Engineer: The surface this nanobody covers spans helices, strands and loops, with several glutamates among small and nonpolar residues. It belongs to an ASCH domain-containing protein from Enterobacterales.

The target sequence is MISKEILAAKYPTAVYAAFGDSSELADELAELIASGVKTGSCGSLAGCIEENAFPVIGAYGIVENGSGVPVCVIRTTRLHLLRFSEMTDELARKEREGDLSLDYWKKEHQRFFEGEGTFTEDMEVIFEEFSLIERIQ

The starting binder is QLQLVESGGGLVQAGGSLRLSCTASGSTSKAGWFRQGPGKEREFVASIWWSDGSTYYVDSVKGRFTISRDNAKNTLYLQMNSLKSEDTAVYYCAAARYSPRNAYVHWGKGTRVTVSS

Here is the predicted structure of the unmutated complex.
């Protein structure tokens, strides 16, 4: 059992975040990350620019579930800049969503980016790869 | 850039009520309230997911505080009832933008709540 003080001391620069766009999805994605099988996530370049918030190779992240409870620590290992239309089966599978197909990935991410207001077929995205560092009890 | 403006803070006697509001200049995936009491670190109070309205509270405010949203007005509320002196703090509205990581990256300037005994 790790306290918030110990977690903050161990990872003082980590960014706390939940993945997904609803409480239920955030719970599901957090468990996939905490089990070590989800190793990728994709965001819009325009969103990163607008928020001045880019993934950084080597940076730690603390993954929260839908309730905001920390469940695991990850570390960013690779970044890919590509267009939405250029997404590959290989990268899409790392998000571990649905039937793991590129078609499912495109459908769900189009929905997500339309909600964000950034979607176009030729939009640029940043695909982040990360590895699980530890689970939080 | 997403702008957040809080209002509704003030002085209230213990046992009283206040309602805080936070108006956002745009859409968000989730939003919440944080507070910083005298000599303390900023702490989580409550959050709400914009899409499904799911809410979460820190234990010390459960049953007393209610977070809610008005999607049409892009407005977040915190209804605070049965206020205690330990609720005295500057209350901050925070929001995550739609992004793959829903970190709270947008913060208001805060509104002061003082609970007198």

Analyst: Every structure and outcome here is computed, so the rankings reflect predicted interfaces and not measured affinities.

Engineer: The first round puts phenylalanine in place of binder Arg101, which lies against target Ala17 and Phe19 and forms a salt bridge with Glu128. What happens?

Analyst: Predicted affinity falls. The ring touches target Val15, Ala17 and Phe19, but that probably cannot repay the lost charge pair.

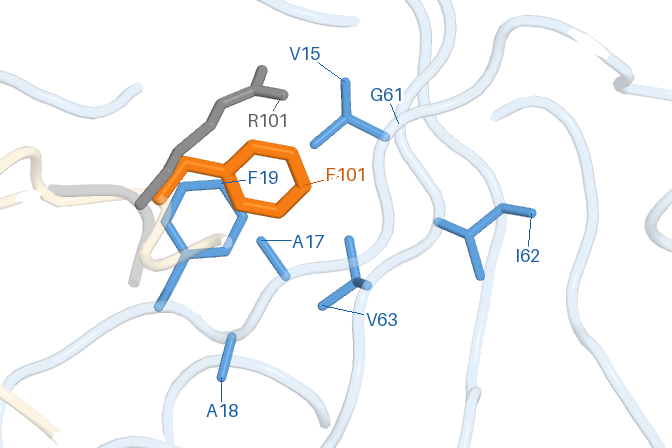
Phenylalanine (orange) in place of binder Arg101 (gray), with target residues including Val15, Ala17 and Phe19 in blue. Throughout, dashed lines are the polar contacts of just the one model drawn; the text follows the consensus of the predictions, so the two can differ.

Engineer: What about glycine in place of Ser51 and leucine in place of Pro100? The serine hydrogen-bonds to the target's Asp21 backbone, and the proline touches its Cys42 and Gly43.

Analyst: The pair ranks far higher and becomes the running best. Leucine keeps the proline's contacts and adds target Ser41, Cys48, Pro55 and Ile126. Glycine has no steady partner, while binder Asp52 gains a hydrogen bond to the target's Ser23 backbone. Fuller nonpolar packing may explain the gain, but neither change can be credited alone.

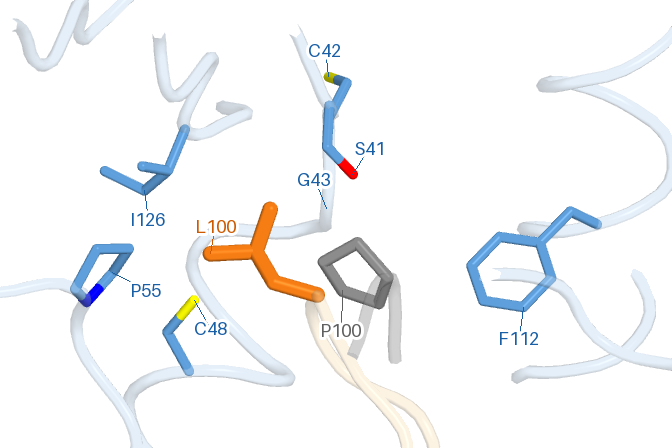
Leucine in place of Pro100, with target Cys42, Cys48, Pro55 and Ile126.

Engineer: On that design, take tyrosine in place of both Trp49 and Leu100. The tryptophan covers target Ala18, Asp21, Ser22, Ser23, Ala26 and Gly66, hydrogen-bonding to the Gly66 backbone.

Analyst: Together they are predicted to be harmless but no improvement, so the running best stays. Binder Tyr49 covers only target Asp21 through Ser23, while binder Tyr100 trades target Ile126 for a hydrogen bond to Glu128. Losses and gains may cancel.

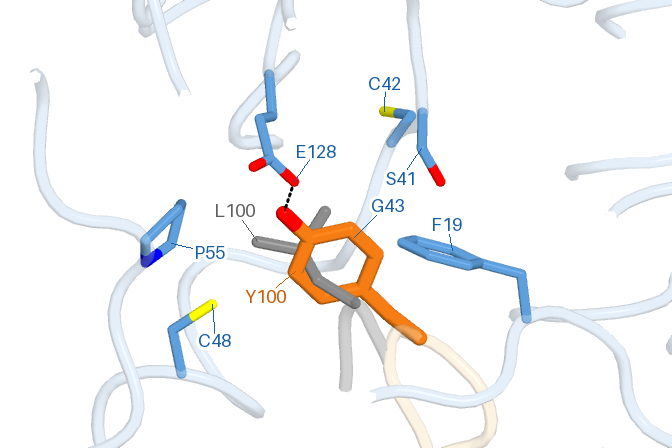
Tyrosine in place of Leu100, with target Cys42, Pro55 and Glu128.

Engineer: And glycine in place of Ser99, which rests against target Gly47?

Analyst: It underperforms in silico. Glycine leaves that contact and only grazes target Phe112 and Glu116. Its extra backbone freedom may also loosen the binder's loop.

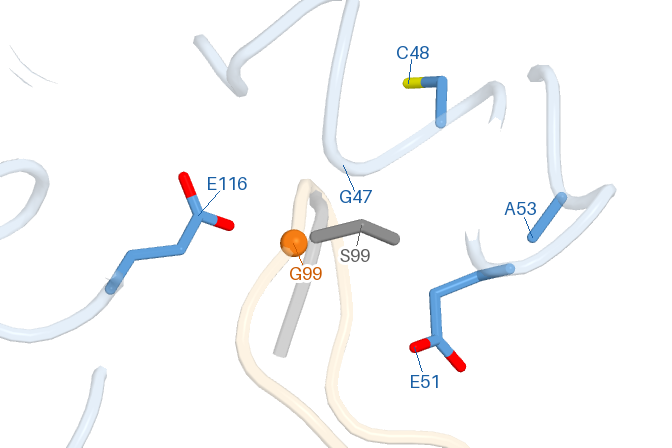
Glycine in place of Ser99, with target Gly47 and Glu116.

Engineer: How does leucine do in place of Arg101, the partner of target Ala17, Phe19 and Glu128?

Analyst: Predicted affinity falls sharply. Leucine loses those partners and touches target Ala53 instead, and binder Tyr56, Arg97 and Tyr98 also shed contacts. A short, uncharged side chain seems unable to hold this part of the interface in position.

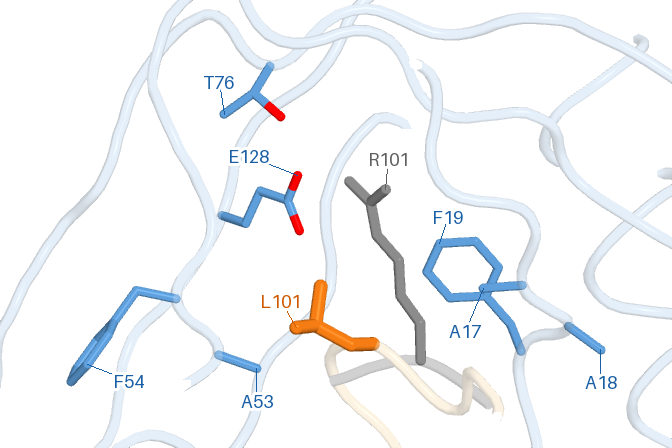
Leucine in place of Arg101, with target Phe19, Ala53 and Glu128.

Engineer: Binder Asn102 touches target Ala18 and hydrogen-bonds to the backbone there and at Gly20. What does histidine in its place do?

Analyst: It is predicted to weaken binding. The backbone-to-backbone bond with target Ala18 and the Gly20 bond survive, and the ring spreads across Ala18 through Asp21. The other bond to Ala18 goes, so the compact amide may simply fit better.

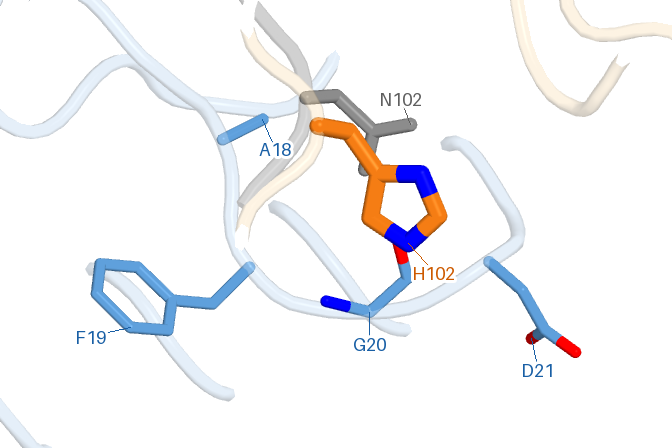
Histidine in place of Asn102, with target Ala18 through Asp21.

Engineer: What about arginine in place of Lys30, which only brushes target Ala18 and Glu64?

Analyst: Predicted affinity rises, and the change joins the running best. Arginine forms a salt bridge with target Glu64, although binder Asn102 loses a hydrogen bond to target Ala18. Its longer reach and broad charged tip probably meet the carboxylate more easily than lysine can.

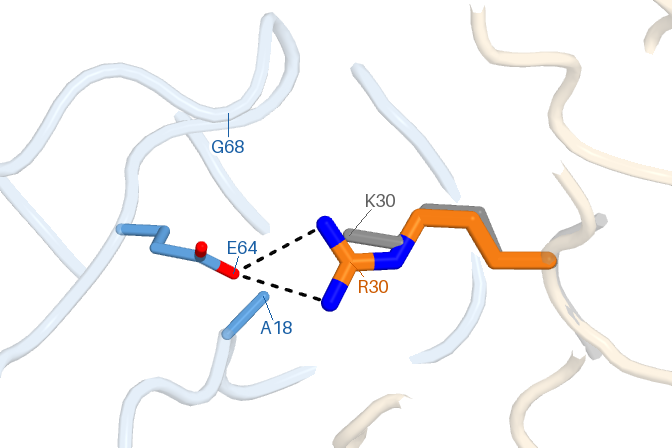
Arginine in place of Lys30, with target Ala18, Glu64 and Gly68.

Engineer: Then take glycine in place of Arg30, now paired with target Glu64.

Analyst: That ranks far lower. The binder cannot be placed reliably, so there are no new contacts to read. Losing the salt bridge and making the backbone more flexible could both contribute.

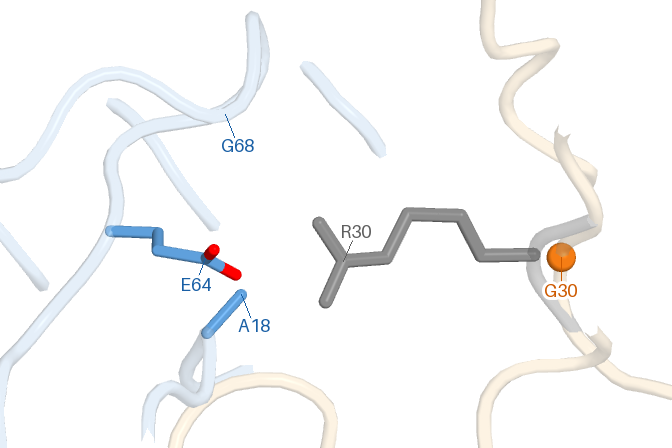
Glycine in place of Arg30, overlaid on the earlier pose near target Glu64.

Engineer: This round has aspartate in place of Tyr56 and tyrosine in place of Arg97. Tyr56 hydrogen-bonds to target Ser23 and also touches Gly66 and Ser67, while Arg97 forms salt bridges with target Glu50 and Glu51.

Analyst: The pair is predicted to be very harmful, and no dependable binding arrangement emerges. Adding negative charge while removing positive charge probably suits this acidic surface poorly, though the blame cannot be divided.

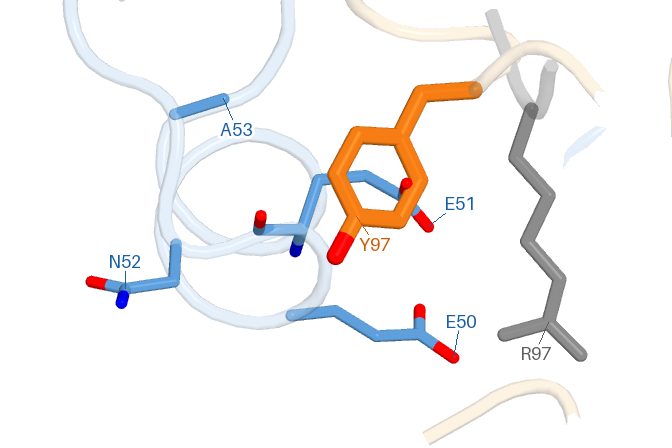
Tyrosine in place of Arg97, overlaid on the earlier pose near target Glu50 and Glu51.

Engineer: And arginine in place of Asn102, which still bonds to the target backbone at Ala18 and Gly20?

Analyst: It ranks lower than the running best. Those bonds remain and arginine reaches target Asp21, but binder Arg97 loses its salt bridge to target Glu51, and binder Tyr98 shifts its contacts. As with histidine, the extra bulk may fit this loop poorly.

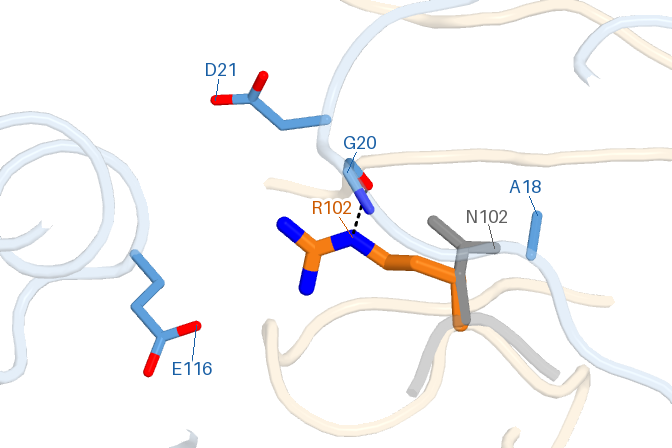
Arginine in place of Asn102, with target Ala18, Gly20 and Asp21.

Engineer: What follows from glutamine in place of Trp49, whose rings span target Ala18, Asp21 through Ser23, Ala26 and Gly66?

Analyst: A large fall in predicted affinity. The binder sits differently, with glutamine against target Gly115. This suggests that the broad aromatic face helps set the binder's orientation.

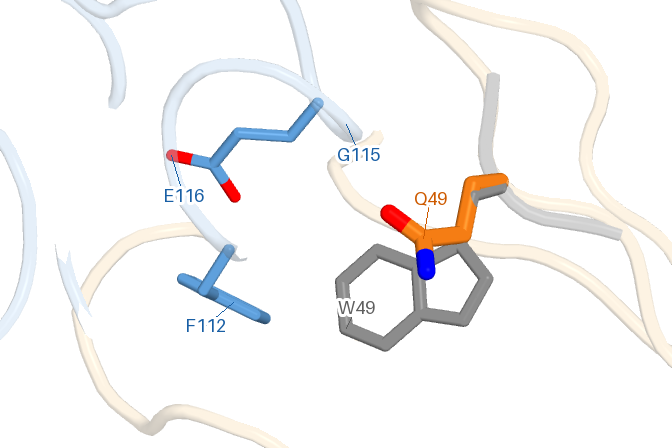
Glutamine in place of Trp49, with the old binder overlaid on the new pose near target Phe112, Gly115 and Glu116.

Engineer: Consider serine in place of Arg30 and threonine in place of Tyr56. The arginine pairs with target Glu64, and the tyrosine meets target Ser23, Gly66 and Ser67.

Analyst: That design underperforms badly in silico. Serine finds no lasting contact, threonine keeps only target Ser67, and binder Trp49 loses its hydrogen bond to target Gly66. Both replacements may be too short, but their separate costs are unknown.

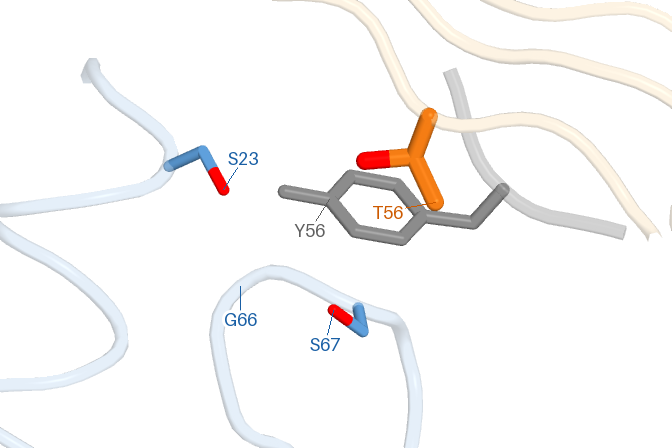
Threonine in place of Tyr56, with target Ser23, Gly66 and Ser67.

Engineer: How about glutamate in place of Trp49 and asparagine in place of Arg101? The tryptophan covers the patch around target Asp21, and the arginine now hydrogen-bonds to target Thr76 besides meeting Ala17, Phe19 and Glu128.

Analyst: They are predicted to weaken binding greatly, leaving the binder's position uncertain. Plausibly the aromatic packing and the salt bridge are both missed, and glutamate may repel target Asp21.

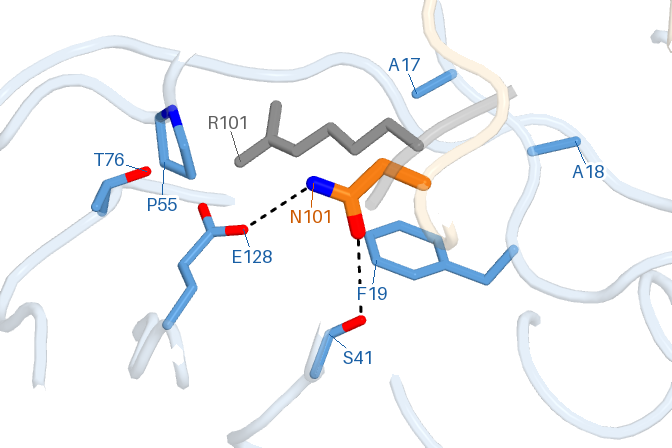
Asparagine in place of Arg101, with target Phe19, Thr76 and Glu128.

Engineer: With those same contacts to start from, what does tyrosine in place of Arg101 do?

Analyst: It ranks lower. Tyrosine keeps target Ala17 and Phe19 and hydrogen-bonds to Glu128, while its backbone bonds to Ala18. The Thr76 bond is gone, and a neutral hydroxyl probably cannot match arginine's charge.

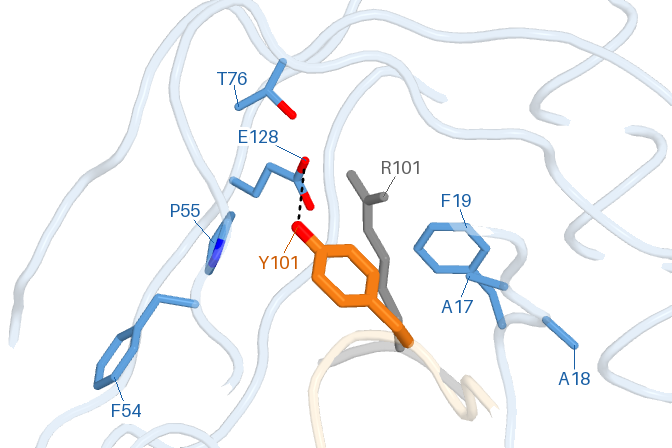
Tyrosine in place of Arg101, with target Ala17, Phe19 and Glu128.

Engineer: And asparagine in place of Trp49, over target Asp21 through Ser23 and bonded to Gly66?

Analyst: Predicted affinity falls steeply, with no trustworthy placement of the binder. Like glutamine, this small amide probably cannot cover the patch.

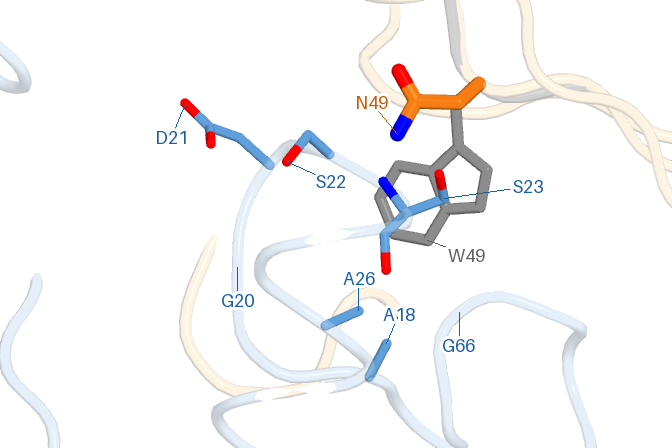
Asparagine in place of Trp49, overlaid on the earlier pose near target Asp21, Ser23 and Gly66.

Engineer: Which design comes out best overall?

Analyst: The one with arginine in place of Lys30, glycine in place of Ser51 and leucine in place of Pro100. It ranks far higher than the start, and its interface is predicted with confidence.

Its sequence is QLQLVESGGGLVQAGGSLRLSCTASGSTSRAGWFRQGPGKEREFVASIWWGDGSTYYVDSVKGRFTISRDNAKNTLYLQMNSLKSEDTAVYYCAAARYSLRNAYVHWGKGTRVTVSS

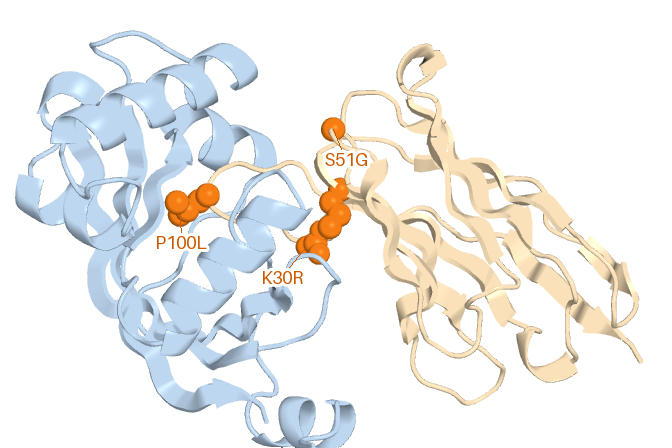
The final complex, with the target pale blue, the binder pale orange and the changed side chains as orange spheres.

Engineer: So what does this target want from a binder?

Analyst: The predictions favor arginines facing its glutamates: binder Arg30 at target Glu64, Arg97 at Glu50 and Glu51, and Arg101 at Glu128. They also favor a broad aromatic at binder position 49, serine over glycine at 99, and compact asparagine at 102 against the target backbone. Leucine at 100 with glycine at 51 does well, and binder Tyr56 covers target Ser23, Gly66 and Ser67, though the support for these residues and Arg97 comes only from paired changes.

The predictions disfavor small polar residues at 49, uncharged ones at 101, glycine at 30 and extra bulk at 102. Even arginine ranks lower at 102, so positive charge appears to help only where it fits and pairs with a carboxylate.